Nanobody mutations against a carrot TF-B3 domain protein

The target is a TF-B3 domain-containing protein from Daucus carota subsp. sativus, possibly a single domain of it: MDLSGVVVEKFIKILTIADMESDEMKLPGKIISKYGNLIPNTFLLKFLNGYEVPVMHNEENGTISGLSTVYADLDLKVGEMLVFEFDGSMHFNVYVIGTDRLEIEYPCVVHQFQKTRPRNGISLPLKYHTRFLV

The starting nanobody, numbered sequentially like the target, is: QVQLQESGGGLVQAGGSLRLSCAASGSTSGIEKMGWYRQAPGKLRELVAAINKNGKTAYADSVKGRFTISRDNAKNTVYLQMNSLKAEDTAVYYCNAIQVLANRPYEYWGQGTQVTVSS

Predicted structure:
Amino acid sequence: MDLSGVVVEKFIKILTIADMESDEMKLPGKIISKYGNLIPNTFLLKFLNGYEVPVMHNEENGTISGLSTVYADLDLKVGEMLVFEFDGSMHFNVYVIGTDRLEIEYPCVVHQFQKTRPRNGISLPLKYHTRFLV
Amino acid sequence: QVQLQESGGGLVQAGGSLRLSCAASGSTSGIEKMGWYRQAPGKLRELVAAINKNGKTAYADSVKGRFTISRDNAKNTVYLQMNSLKAEDTAVYYCNAIQVLANRPYEYWGQGTQVTVSS
Repeated sequence: MDLSGVVVEKFIKILTIADMESDEMKLPGKIISKYGNLIPNTFLLKFLNGYEVPVMHNEENGTISGLSTVYADLDLKVGEMLVFEFDGSMHFNVYVIGTDRLEIEYPCVVHQFQKTRPRNGISLPLKYHTRFLV
Repeated sequence: QVQLQESGGGLVQAGGSLRLSCAASGSTSGIEKMGWYRQAPGKLRELVAAINKNGKTAYADSVKGRFTISRDNAKNTVYLQMNSLKAEDTAVYYCNAIQVLANRPYEYWGQGTQVTVSS
């Protein structure tokens, strides 16, 4: 089902040095008080380029974790702004605004699943698809 | 797959009450949350109420104190008791369920049930 046209709650986070050195991010208190019970322990961040990443919600601390992968995969920098939208379901839609106040160009993602793949020089490990950047 | 079947919609006078039910069937293991959204003509769909597997609930501000969501854990069924109904509660009400399997959430929707509140 296409959820465009749904009432969403929006919030922002401007990335700090502390955020970039941590796997965790605190959610705004109003989001926790209103929706904390609706956020599952594992849920998705979804980006415009189709990148999806599971993150963990710690209800006790009001934090989400798993963000170091996102920062690395999208090459995010201190001072960039994340815009979150939540419709009460199972994911946040996320948009990234660069320090130039424009939405970033999201990387072209070759989703790759690698478990025990030998290296032989023919192709890089980025060929198979989950919804993660690799 | 999970199938959701809503029931209990209909026509009711303002100030009246109505109880909606949504039964989940099929492969229902891992359902973490069920809830209700509504959409009135010309408006966006909005969350009404939700309940997680631990019985924790959340409500839209417009229905707090009037609506109560509850869950029968054994039956994977949720109920929405709607009291003190108002004309602005007129909408199609959709059941929603979130299933988490192998750390990935999946979303399911019912077909919707019409609630009409006459003055």

All structures and outcomes here are model predictions, and none has been tested by experiment.

1. The binder's E107, in CDR3, hydrogen-bonds to target S89 and rests against target M90. Is E107->M predicted to compromise binding relative to the starting design, our first working design? Yes, it is. The candidate has no reliable pose, so its contacts are unknown. Methionine lacks glutamate's carboxylate, and losing the bond to S89 is a plausible cause.

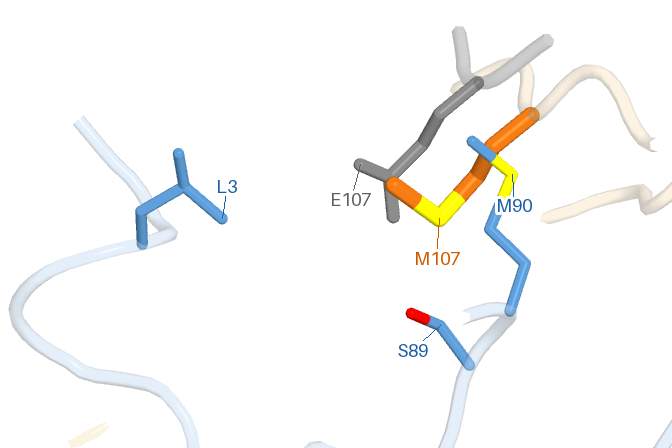
E107->M near target L3, S89 and M90, with the old side chain gray, the new one orange and target residues blue. Dashes in these pictures mark polar contacts in a single prediction; the text counts only contacts that most of the models share.

2. The binder's I98, also in CDR3, lies against target M90. After I98->P, is the binder expected to attach better than before? No, less well. The model cannot place it with confidence. Proline restricts the backbone and removes an amide hydrogen, which may distort the base of the loop.

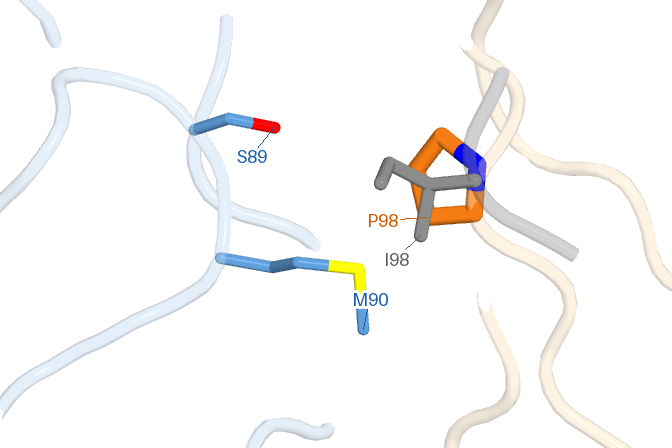
I98->P near target S89 and M90.

3. Binder E107 still bonds to target S89 and touches M90. Where does the E107->H candidate land relative to the working design? Far below it in predicted binding, with no dependable pose. Histidine can form hydrogen bonds, but its ring has neither the shape nor the negative charge of glutamate. Together with the methionine result, this suggests that the site prefers a carboxylate.

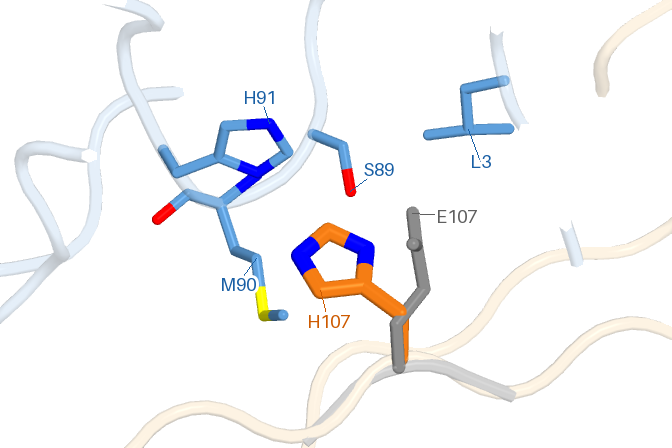
E107->H, overlaid on the earlier design's pose, near target L3, S89, M90 and H91.

4. The binder's K33, in CDR1, hydrogen-bonds to the backbone of target L38, G88 and S89 and presses against L38 and S89. What happens to predicted affinity when K33->A is introduced? It falls, and the binder's placement becomes uncertain. Alanine has no long arm or donor group to offer those backbone oxygens, so an anchor is probably lost.

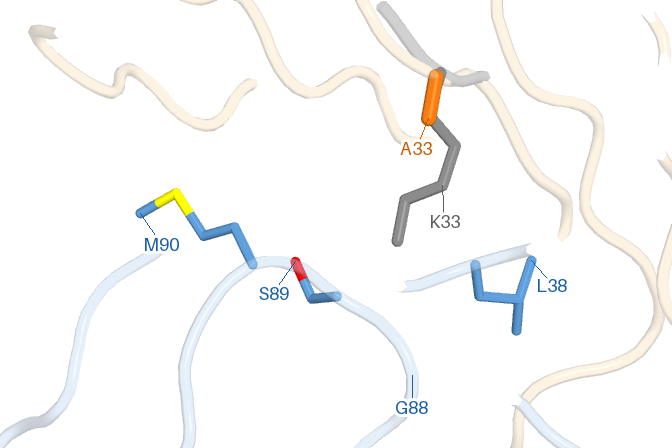
K33->A, overlaid on the earlier design's pose, near target L38, G88, S89 and M90.

5. The binder's R104, in CDR3, forms a salt bridge with E52 on a target strand. Does R104->K compromise predicted binding? No, it roughly matches the working design, which stays unchanged. The lysine makes no lasting target contact, while binder E32 gains a hydrogen bond to the backbone of target N41 and binder I98 meets target P40. Either the salt bridge contributes little or these gains offset its loss.

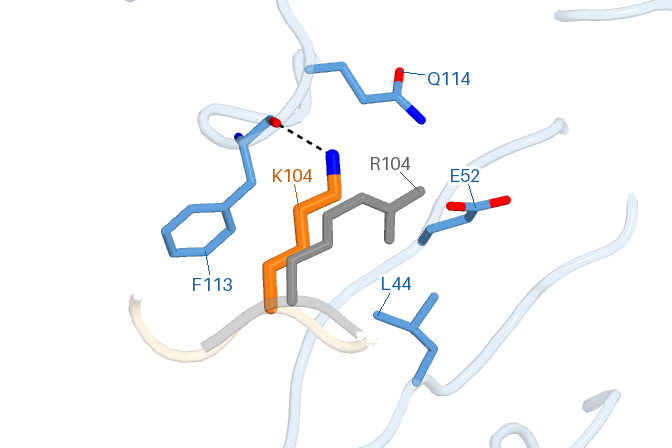
R104->K near target L44, E52, F113 and Q114.

6. The binder's N52, in CDR2, hydrogen-bonds to the backbone of N37 in a target helix. Is attachment predicted to improve after N52->L? No, the binder is expected to attach less well, and no trustworthy pose emerges. Leucine is similar in size but cannot make that bond, so this spot may need a polar side chain.

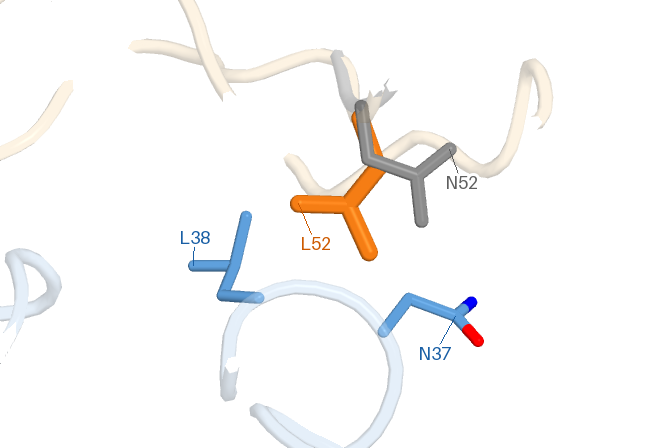
N52->L, overlaid on the earlier design's pose, near target N37 and L38.

7. The binder's P105, in CDR3, nestles against target F43, L44 and M90. Where does P105->S land relative to the working design? Below it in predicted binding, with the pose left in doubt. Serine is polar and more flexible, so it probably suits this hydrophobic patch poorly and holds the loop less firmly.

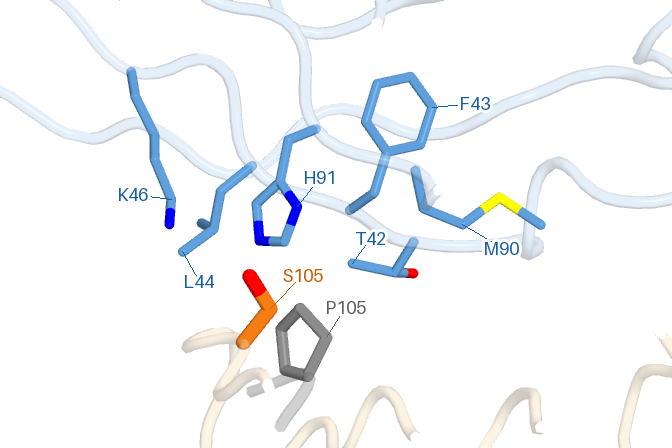
P105->S near target T42, F43, L44, K46, M90 and H91.

8. Binder P105 remains against target F43, L44 and M90. What happens to computed affinity with P105->L? It falls, and again the model finds no convincing placement. Since both a polar and a hydrophobic replacement lose ground, proline's compact ring and fixed backbone seem to matter beyond hydrophobicity alone.

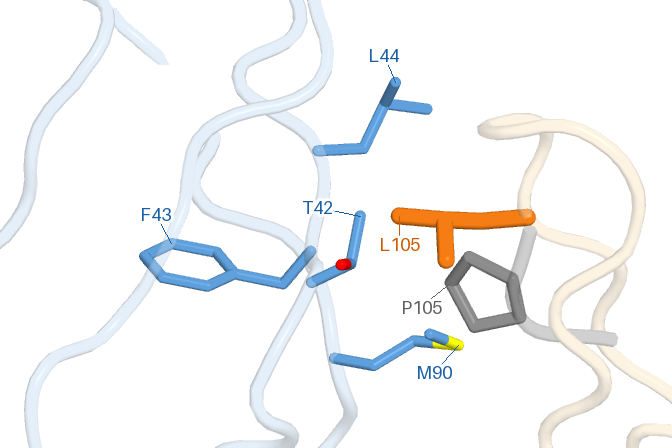
P105->L near target T42, F43, L44 and M90.

9. Binder K33 bonds to the backbone of target L38, G88 and S89. Is K33->R predicted to compromise binding? No, it is an improvement, and this candidate becomes the working design. Arginine keeps the bonds to L38 and G88 and stays against L38, but lets go of S89. Next door, binder E32 now touches target N41 and hydrogen-bonds to its side chain and backbone. The binder's framework gives up some contacts with target D87 and V7. Arginine retains the long, positive donor that alanine lacks, and its broader tip may seat CDR1 more favorably.

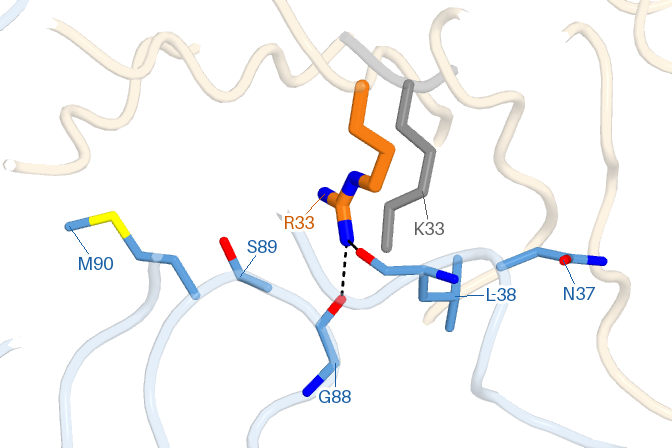
K33->R near target N37, L38, G88, S89 and M90.

10. The binder's N54, in CDR2, only grazes E59 in a target loop. After N54->R, is the binder expected to attach better? No, about as before, so the mutation is not kept. Arginine forms a salt bridge with E59, while binder R45 loses contact with target M1. A charge pair at the edge of an interface may gain little, because water already satisfies both partners.

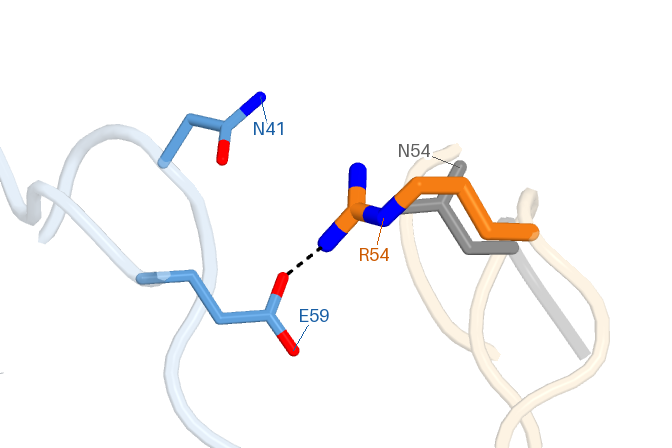
N54->R near target N41 and E59.

11. In the current working design, binder N52 only brushes target N37 and E59. Where does N52->G land? Below the working design in predicted binding. Glycine just skims target L38, and binder R33 loses its bond to the L38 backbone. The binder's framework gains a backbone bond to target G5 but loses contact with M1 and L3. As leucine also does worse here, asparagine's polar side chain may help organize this region even when its direct contacts are faint.

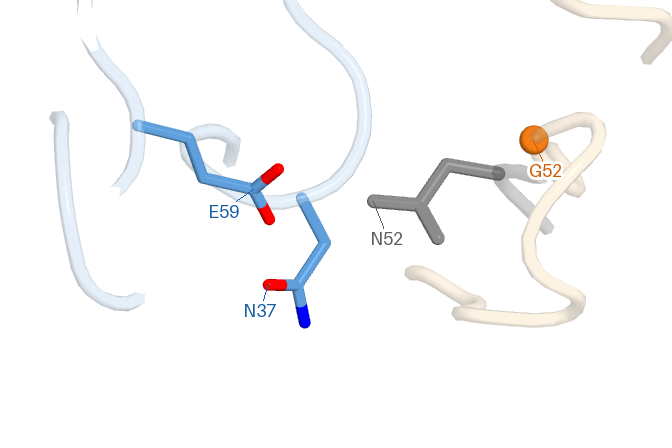
N52->G near target N37 and E59.

12. Binder I98 now sits against target P40, S89 and M90. What happens to predicted affinity when I98->G is introduced? It holds about steady, and the working design keeps its isoleucine. Glycine hardly reaches M90, and the pose shifts. Binder R33 moves against M90, the framework regains contacts with target D87 and V7, and binder E32 loses its hold on target N41. The rearrangement may compensate for the missing side chain.

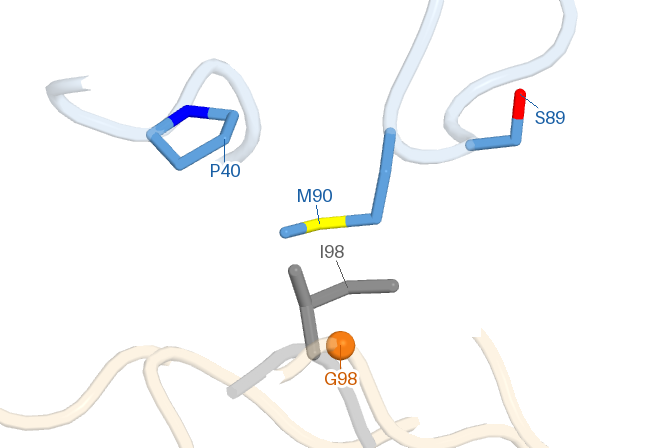
I98->G near target P40, S89 and M90.

13. Binder R104 now makes only glancing contact with target T42, L44 and E52. Does R104->W compromise predicted binding? No, it is a large improvement and joins K33->R in the working design. Tryptophan lies across target L44, E52 and P54. Binder R33 regains S89, touching it and bonding to its backbone and side chain, but releases the G88 backbone. Binder E32 loses its bond to the side chain of target N41. A broad aromatic ring probably covers this partly hydrophobic strand surface better than flexible, charged arginine or lysine can.

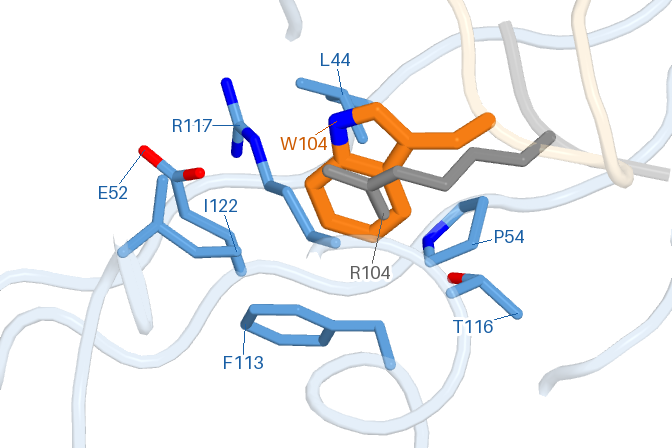
R104->W near target L44, E52, P54, F113, T116, R117 and I122.

14. Binder I98 rests on target P40 and M90. Is attachment predicted to improve after I98->L? No, the binder is expected to attach far less well, so isoleucine stays. Leucine touches the same target residues, but binder E32 loses its bond to the backbone of target N41. The contacts do not fully explain so large a drop. Since glycine is tolerated in an earlier design while proline and leucine do worse, an ill-fitting shape may cost more here than an empty space.

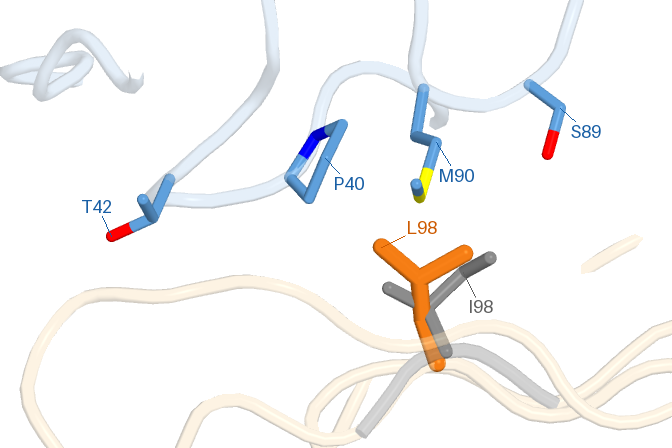
I98->L near target P40, T42, S89 and M90.

15. The binder's E32, in CDR1, lies against target N41 and hydrogen-bonds to its backbone. Where does E32->L land relative to the working design? Far below it in predicted binding. Leucine scarcely meets N41, binder R33 trades its bond to the target's S89 backbone for one to G88, and framework contacts with target L3 and V6 disappear. Binder A50 and I98 gain contacts with target L38 and S89, respectively. Leucine cannot accept the bond from N41, which probably helps to position CDR1.

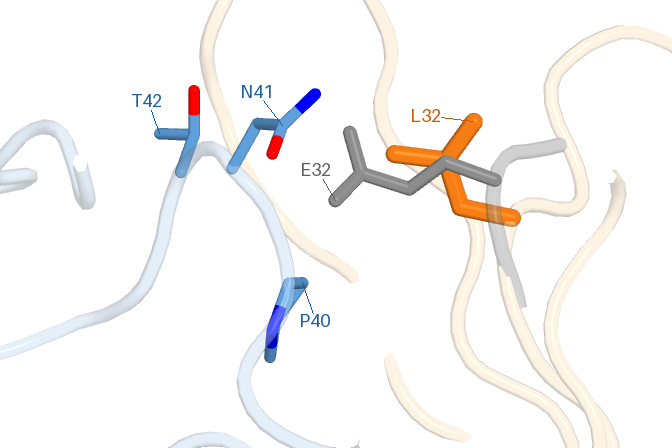
E32->L near target P40, N41 and T42.

16. The binder's A102, in CDR3, has no persistent contact with the target. What happens to predicted affinity when A102->V is introduced? It falls, and alanine is retained. Valine reaches target L124, and binder Y37 shifts its packing from target L3 to G88. These contacts do not account for the loss, though a branched side chain might strain the loop.

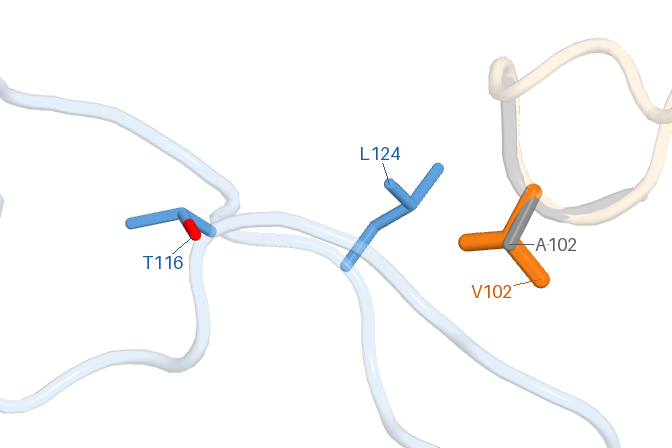
A102->V near target T116 and L124.

The best design overall carries K33->R and R104->W. It is predicted to bind far better than the start, with a confidently modelled interface, and its sequence is: QVQLQESGGGLVQAGGSLRLSCAASGSTSGIERMGWYRQAPGKLRELVAAINKNGKTAYADSVKGRFTISRDNAKNTVYLQMNSLKAEDTAVYYCNAIQVLANWPYEYWGQGTQVTVSS

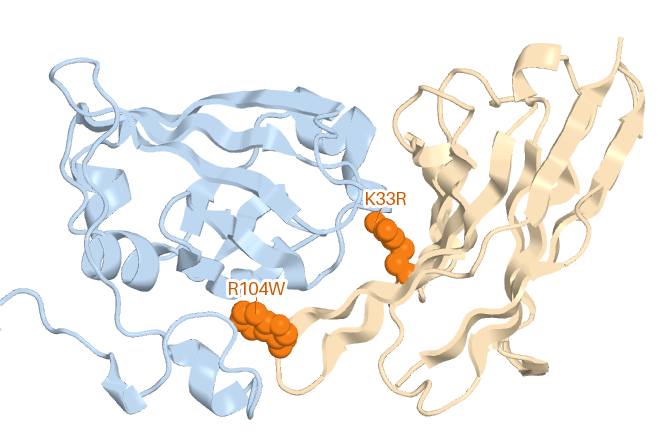
The whole final complex, with the target pale blue, the binder pale orange and the side chains that differ from the start as orange spheres.

For this target, the predictions favor a CDR3 that covers the strand surface and the nearby loop. That means a large aromatic side chain at binder position 104 over target L44, E52 and P54, proline at 105 against T42, F43, L44 and M90, isoleucine at 98 against P40 and M90, and glutamate at 107 bonding to S89.

In CDR1, they favor a long, positive donor at binder position 33, with arginine the best tried, to reach the backbone of target L38 and S89. Beside it, glutamate at 32 engages target N41. In CDR2, asparagine at 52 is worth keeping despite its light contact. The binder's Y37, L44, R45 and W109 meet the target's N-terminal stretch, and its L47 and K56 to A58 meet target N37 and L38, but no candidate tests these positions.

The predictions argue against replacing binder E32, N52 or E107 with hydrophobic residues, putting histidine at 107 or glycine at 52, trimming position 33 to alanine, giving up P105, or placing proline or leucine at 98. Nor is an added contact enough by itself: the salt bridge from binder position 54 brings no clear predicted gain, and valine at 102 lowers predicted binding despite reaching the target.